# Substitutions at a nanobody interface with an ArnR1-like protein

The target was the ArnR1-like winged helix-turn-helix domain-containing protein from Parvarchaeum.

Target sequence: MGFADSKKSINKLFLRDKPFLLLRTINESTQPVYATLLSKKIDCSYAYIVKLIKIMNKMDLIDFEVRDRKKIINLTQKGKKIFKILYELEH

Starting nanobody, numbered sequentially rather than by an antibody scheme: QVQLVESGGGLVQPGGRLRLSCAASGFLFAFTNFQWYRQSPGTERELVAAITALVGDTDYGDSVKGRFTISRDNAKTTVYLEMNSLKPEDTATYYCSATLLSGQYWGRGTQVTVSS

Backbone model:
């Protein structure tokens, strides 16, 4: 399989804006958001979601609230601002 | 406005090394996926390497695996391509590309020539 076919696969992977989708899912959810929900909704591995969450937490875009021995993921004020900027790029 | 400026190309002997840089501005760098492409005269542009936003996962074309390394520096808003063990067939114009929600953007390219 040539790189032209790999180009299509790579573009498919990288054209999916997983960080934006994650922020949008948290912002729009009416239910508590856990890492497992994000994995299912964004259609990517749990391991990938955990990596993304750790980075976003370090960037102060999300924080955690512990409930029933599980972490609920929330947007910080900075996270909401970044989401709004990214959302406006779609328009 | 989106700007991508490549640098670091040049003439190098087989087996040599080069480091390409892509200075980026006009968008949220940390949230952007980046790629390096190359094109030789008479051929179609081919994808060389890719790096994802935030996580920084990488992938490579088969012909460059183990020899090339893509990386990013969010503080400097710069993407790099480290090229080792260069071969004559690596001779091409190398382009930096950014994938945003609004589309894909390109730099002007930088020439890499591998010749004895």
């Amino acid at each position: 399989m040539g790189f032209a076919d790999s180009k299509k696969s790579i573009n498919k992977l990288f054209l999916r804006d997983k960080p934006f989708l994650l922020l949008r899912t948290i912002n729009e959810s009416t239910q508590p958001v856990y890492a497992t929900l994000l994995s299912k909704k964004i259609d990517c591995s749990y391991a990938y979601i955990v990596k993304l969450i750790k980075i976003m937490n370090k960037m102060d875009l999300i924080d955690f609230e512990v409930r029933d021995r599980k972490k609920i993921i929330n947007l910080t004020q900075k996270g909401k601002k970044i989401f709004k900027i990214l959302y406006e790029l779609e328009h | 406005q989106v700007q991508l400026v490549e640098s670091g190309g040049g003439l190098v002997q087989p087996g040599g090394r080069l480091r390409l840089s892509c200075a980026a501005s006009g968008f949220l760098f940390a949230f952007t996926n980046f790629q390096w492409y190359r094109q030789s005269p008479g051929t179609e542009r081919e994808l060389v390497a890719a790096i994802t936003a935030l996580v920084g996962d990488t992938d490579y074309g088969d012909s460059v695996k183990g020899r090339f390394t893509i990386s990013r520096d969010n503080a400097k808003t710069t993407v790099y391509l480290e090229m080792n063990s260069l071969k004559p067939e690596d001779t091409a114009t190398y382009y930096c590309s950014a994938t945003l929600l609004s589309g894909q953007y390109w730099g002007r390219g930088t020439q890499v020539t591998v010749s004895s």

All structures and outcomes described here were computed predictions, and none was tested experimentally.

## The CDR loops around target Phe14 and Leu86

The first step combined D59F in CDR2 with T99D in CDR3, and the modelled interface deteriorated. Binder Asp59 had rested against target Ile10, while binder Thr99 had grazed target Phe14 and Leu15. The variant could not be placed reliably. A carboxylate beside those nonpolar residues may have been unfavorable, but neither substitution was tested alone. The starting design remained the parent sequence.

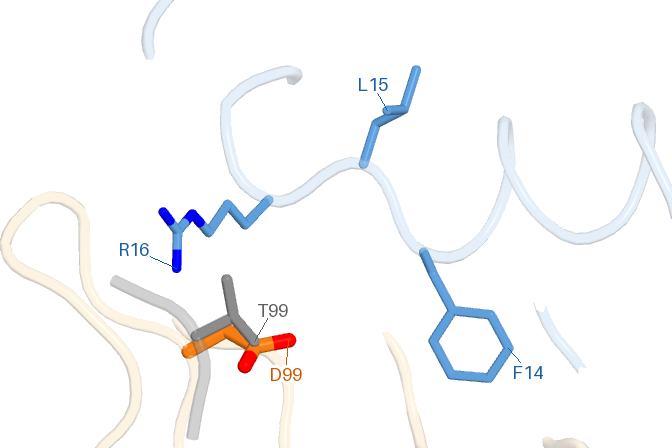
T99D is shown near target Phe14, Leu15 and Arg16, with the old side chain gray, the new one orange and target residues blue. Here and below, any dashes link polar atoms that lie close in one sampled model; a bond that most other predictions lack is treated as absent in the text.

F31W in CDR1 and L101Y in CDR3 left the modelled interface essentially unchanged. Binder Phe31 had occupied a hydrophobic patch formed by target Pro19, Leu23, Leu61, Ile82 and Leu86, and the larger tryptophan also reached Met56 and Met59. Binder Tyr101 kept target Asp17 and Glu90 but exchanged Phe20 for Leu89 as the pose shifted. The pair brought no net gain and was not retained.

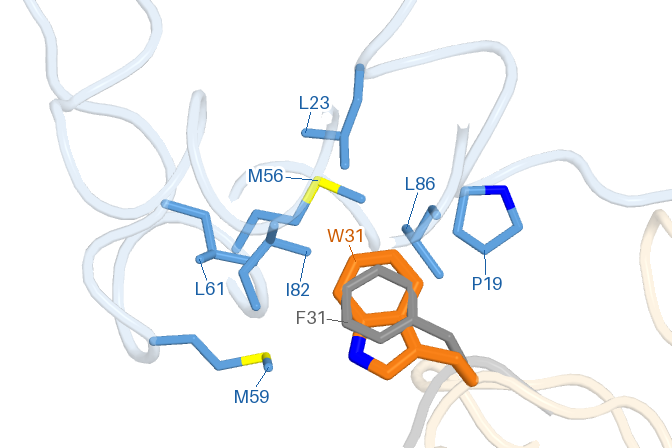
F31W is shown among target Pro19, Leu23, Met56, Met59, Leu61, Ile82 and Leu86.

With D57E in CDR2 and G103R in CDR3, the modelled interface improved greatly. Binder Glu57 lay against target Tyr48, which the shorter aspartate had only brushed. Binder Gly103 had made no steady contact, whereas arginine met target Leu89 and hydrogen-bonded to its backbone. Binder Leu100 and Leu101 also gained target Leu89, and the latter reached Leu86. Added reach at either position could have helped, and both substitutions entered the parent sequence.

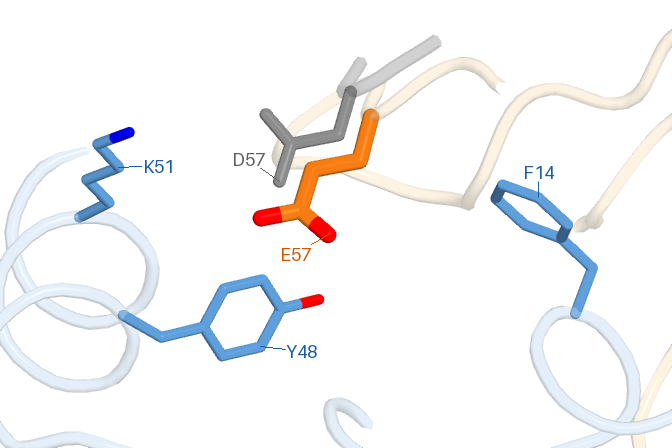
D57E is shown with target Phe14, Tyr48 and Lys51.

Pairing F31D with L101S made the modelled interface deteriorate sharply, and no dependable pose emerged. Binder Phe31 had covered its hydrophobic patch, and binder Leu101 had contacted target Asp17, Phe20, Leu86, Leu89 and Glu90. Small polar side chains probably could not replace that nonpolar surface, although their separate costs were unknown.

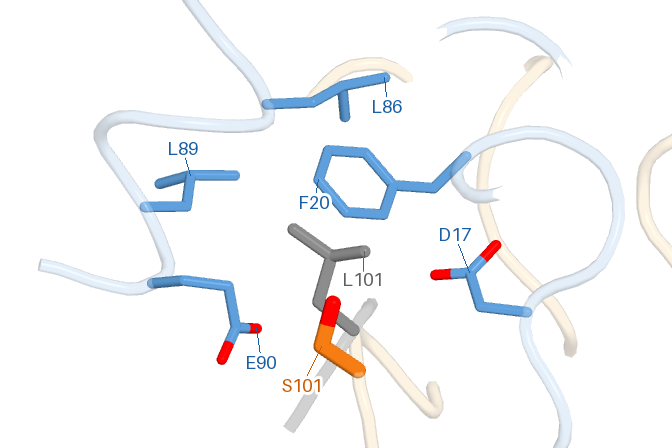
L101S is overlaid on the parent pose beside target Asp17, Phe20, Leu86, Leu89 and Glu90.

The single substitution T99L improved the modelled interface and was carried forward. Binder Thr99 had contacted target Leu15, whereas leucine lay against target Phe14. A larger, wholly nonpolar side chain plausibly suited this aromatic neighbor better.

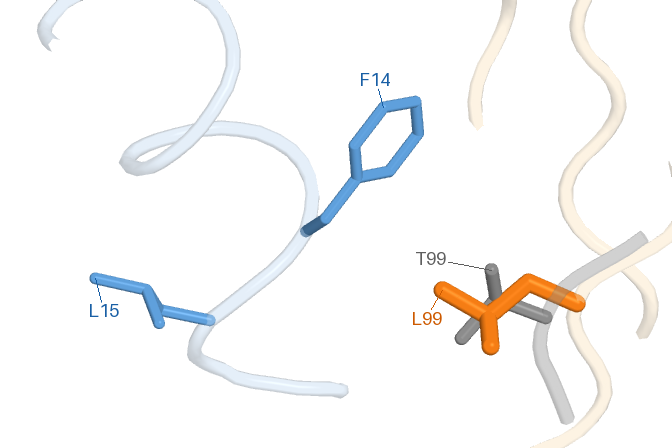
T99L is shown beside target Phe14 and Leu15.

After L101V, the modelled interface deteriorated, so the parent sequence kept leucine. Valine retained target Phe20, Leu86, Leu89 and Glu90, but traded packing against Asp17 for a backbone hydrogen bond. Elsewhere, the hydrogen bond from binder Ser102 to target Glu90 disappeared, and binder Phe31 exchanged target Leu23 for Met59. These indirect changes may have contributed.

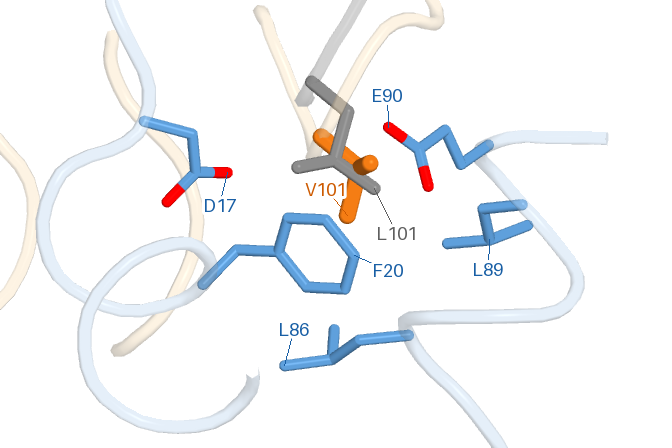
L101V is shown with target Asp17, Phe20, Leu86, Leu89 and Glu90.

## CDR2 near target Pro19 and the Tyr48 helix

A53V caused a large deterioration of the modelled interface. Binder Ala53 had only skimmed target Pro19, and the variant had no well-defined placement. The branched valine may have crowded this position or disturbed the loop.

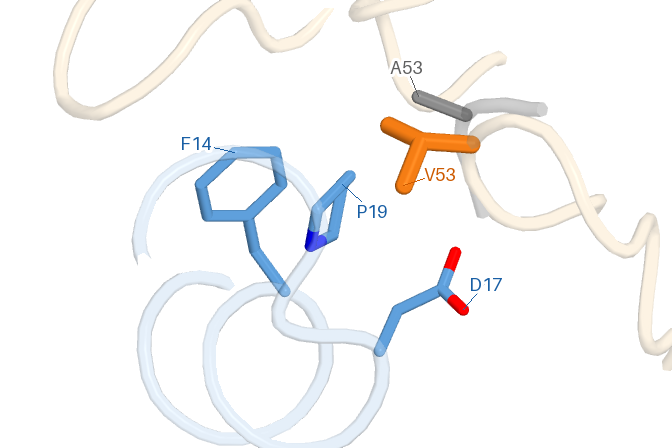
A53V is shown near target Phe14, Asp17 and Pro19.

The next step introduced L54E, and the modelled interface deteriorated severely. Binder Leu54 had nestled among target Pro19, Leu52, Ile55, Met56 and Met59. No reliable pose was found with glutamate, probably because this nonpolar site offered nothing to compensate for burying a charge.

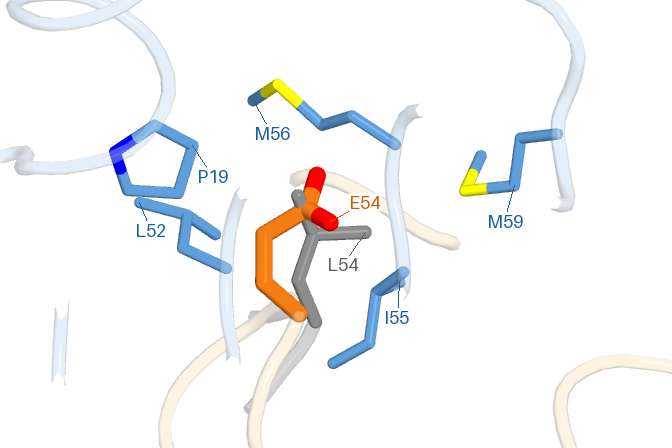
L54E is overlaid on the parent pose among target Pro19, Leu52, Ile55, Met56 and Met59.

When V55S in CDR2 accompanied L100V in CDR3, the modelled interface deteriorated markedly. Binder Val55 had leaned on target Tyr48, Lys51 and Leu52, and binder Leu100 on target Leu89. The variant's placement was uncertain. Both substitutions removed nonpolar surface, and either could have been responsible. The parent sequence remained the one established by T99L.

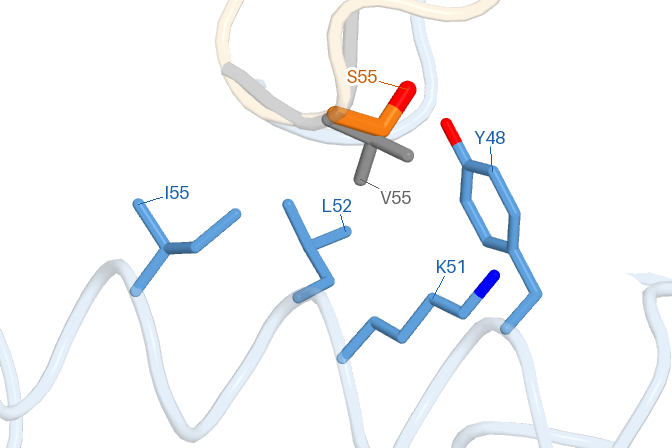
V55S is overlaid on the parent pose beside target Tyr48, Lys51, Leu52 and Ile55.

## CDR3 and the target's C-terminal helix

D59S together with L101N led to a steep deterioration of the modelled interface. Binder Asp59 had hydrogen-bonded to target Ser9 and touched Ile10 and Leu13, but serine held no lasting contact. Binder Asn101 hydrogen-bonded to the backbone of target Leu86, yet packed only against Glu90. The new bond apparently did not offset the combined losses.

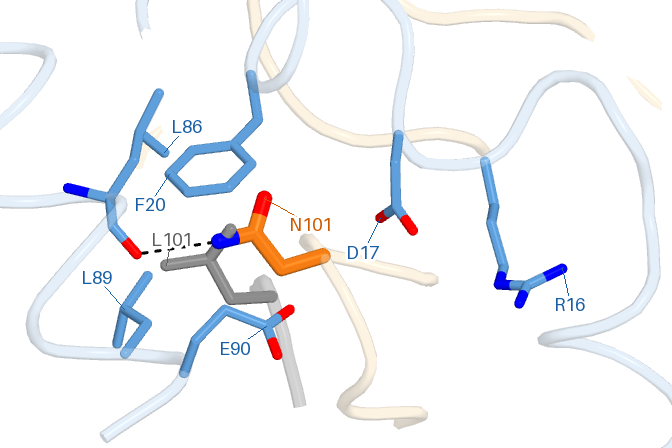
L101N is shown with target Arg16, Asp17, Phe20, Leu86, Leu89 and Glu90.

L99A and R103G were applied together, and the modelled interface deteriorated greatly. Neither small residue engaged the target steadily, so binder position 99 lost target Phe14 and position 103 lost target Leu89. The pose shifted, and binder Leu100 and Leu101 also left target Leu89, suggesting that the CDR3 contacts supported one another.

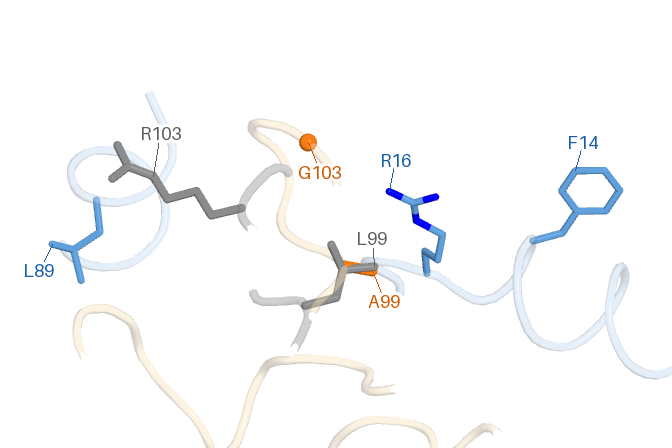
L99A and R103G are shown with target Phe14, Arg16 and Leu89.

With R103M alone, the modelled interface deteriorated. Methionine still touched target Leu89 but lacked arginine's hydrogen bond to its backbone. In the altered pose, binder Leu101 lost target Asp17 and Leu89, although binder Glu57 gained a salt bridge to target Lys51. Arginine therefore seemed to contribute through its hydrogen-bond donors as well as its length.

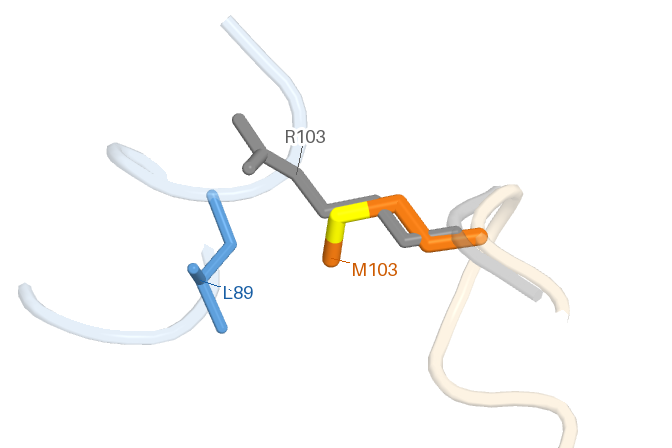
R103M is shown beside target Leu89.

L100F made the modelled interface deteriorate substantially. The ring retained target Leu89 and added Leu86, while binder Thr52 gained a hydrogen bond to target Tyr48. However, binder Phe31, Leu54 and Leu101 lost target Leu23, Ile55 and Asp17, respectively. Extra bulk may have unsettled packing elsewhere. The parent sequence again stayed as it was.

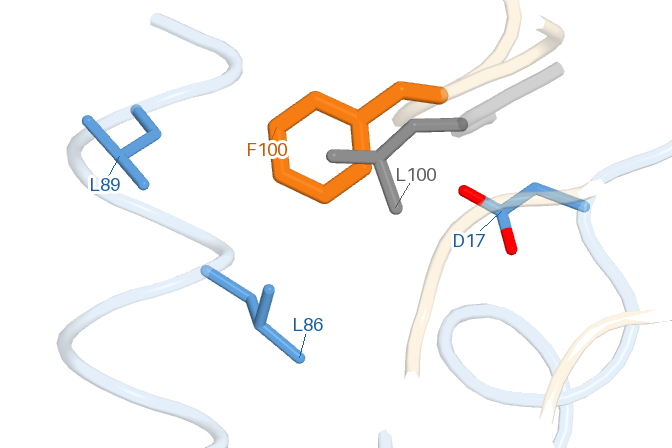
L100F is shown with target Asp17, Leu86 and Leu89.

## The central hydrophobic patch and its margins

Following F31L and N33V in CDR1, the modelled interface deteriorated sharply. Binder Phe31 had spanned the patch around target Leu61, and binder Asn33 had touched target Phe14. The variant could not be positioned with confidence, and the loss of the aromatic ring could not be separated from that of the polar amide.

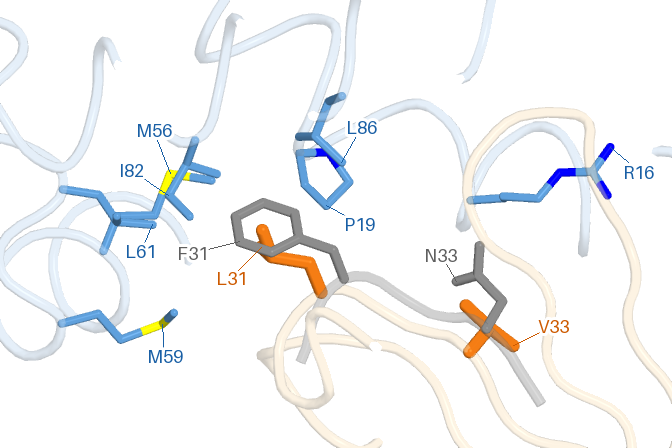
F31L and N33V are shown with target Arg16, Pro19, Met56, Met59, Leu61, Ile82 and Leu86.

L101V was then combined with Q104E in CDR3, and the modelled interface improved, giving a new parent sequence. Binder Val101 kept leucine's contacts except target Asp17. As the pose shifted, binder Asn33 hydrogen-bonded to the backbone of target Arg16, and binder Gln35 also bonded to that residue. Because L101V alone had been unfavorable in the same parent, the difference pointed to Q104E, at least alongside valine. Neither side chain at binder position 104 touched the target steadily, so its own contacts did not explain the benefit.

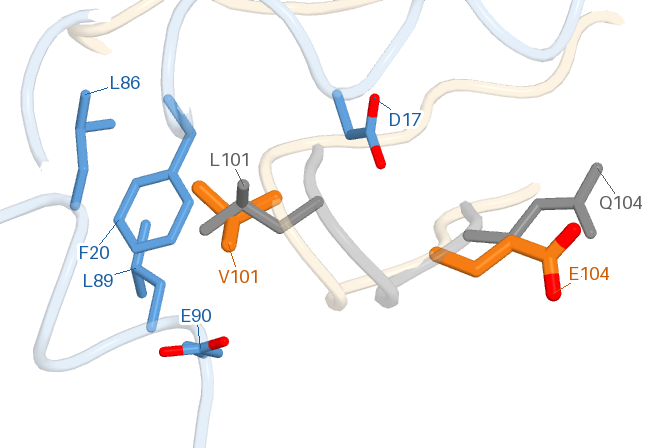
L101V and Q104E are shown with target Asp17, Phe20, Leu86, Leu89 and Glu90.

On introduction of A53M in CDR2, the modelled interface deteriorated, and alanine was kept. Methionine pressed against target Pro19, while binder Phe31 lost target Pro19 and Leu23 and gained Met59. Together with A53V, this suggested that larger side chains were poorly accommodated here.

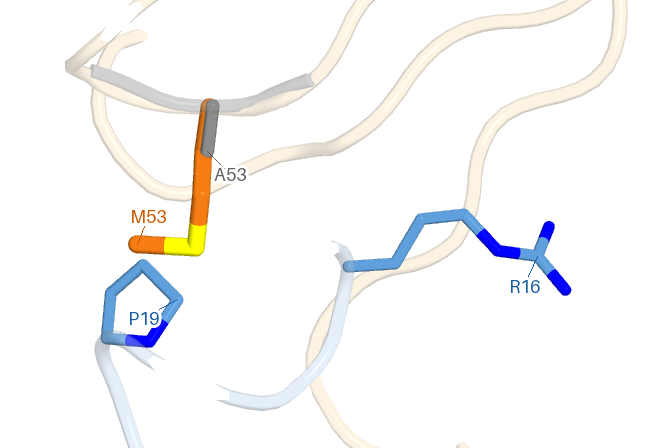
A53M is shown near target Arg16 and Pro19.

L28G in CDR1 with D59H in CDR2 produced a large deterioration of the modelled interface. Glycine gave up light contacts with target Ile82, Ile85 and Leu86, and binder position 59 moved from target Lys12 to Phe14. The pose changed, and binder Asn33 and Gln35 left target Arg16 for Leu15. Greater loop flexibility or the lost negative charge might have been responsible. The pair was discarded.

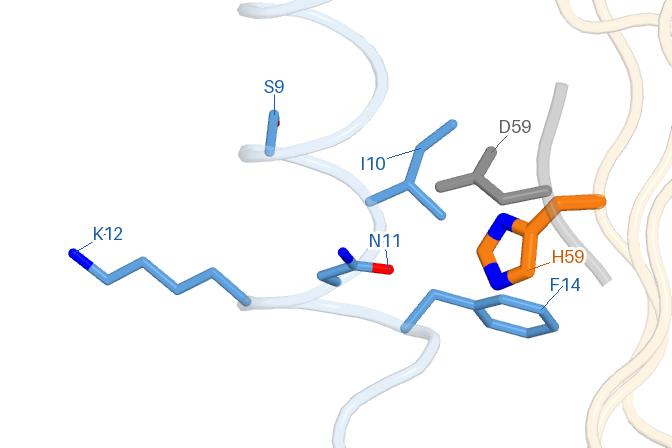
D59H is shown with target Ser9, Ile10, Asn11, Lys12 and Phe14.

## The interface as a whole

The best design carried D57E, T99L, L101V, G103R and Q104E. Its modelled interface was predicted with confidence and was greatly improved over the start.

Final sequence: QVQLVESGGGLVQPGGRLRLSCAASGFLFAFTNFQWYRQSPGTERELVAAITALVGETDYGDSVKGRFTISRDNAKTTVYLEMNSLKPEDTATYYCSALLVSREYWGRGTQVTVSS

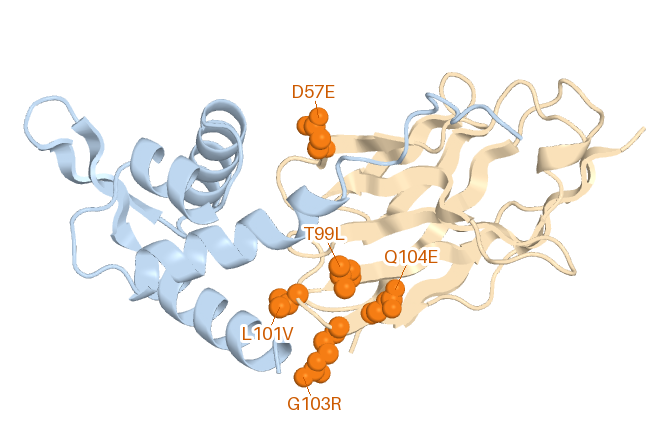
The final complex is shown with the target pale blue, the binder pale orange and the side chains differing from the start as orange spheres.

The predictions favored a hydrophobic center, with binder Phe31 on the patch around target Leu61, and binder Leu54 and Val55 along the target's Tyr48 helix. In CDR3, they favored aliphatic residues at binder positions 99 to 101, and an Arg103 able both to pack against target Leu89 and to hydrogen-bond to its backbone. Binder Val101 was favored only in company with Glu104.

Polar contacts bordered this center in the final model. Binder Asn33 and Gln35 engaged target Arg16, binder Thr52 bonded to target Tyr48, and acidic binder residues 57 and 59 lay against target Lys12. The predictions disfavored a negative charge at binder position 54, enlargement of Ala53, phenylalanine at 100 and loss of the donor at 103. Paired substitutions also argued, less directly, against small polar residues at binder positions 31, 55 and 101, and against replacing Asp59.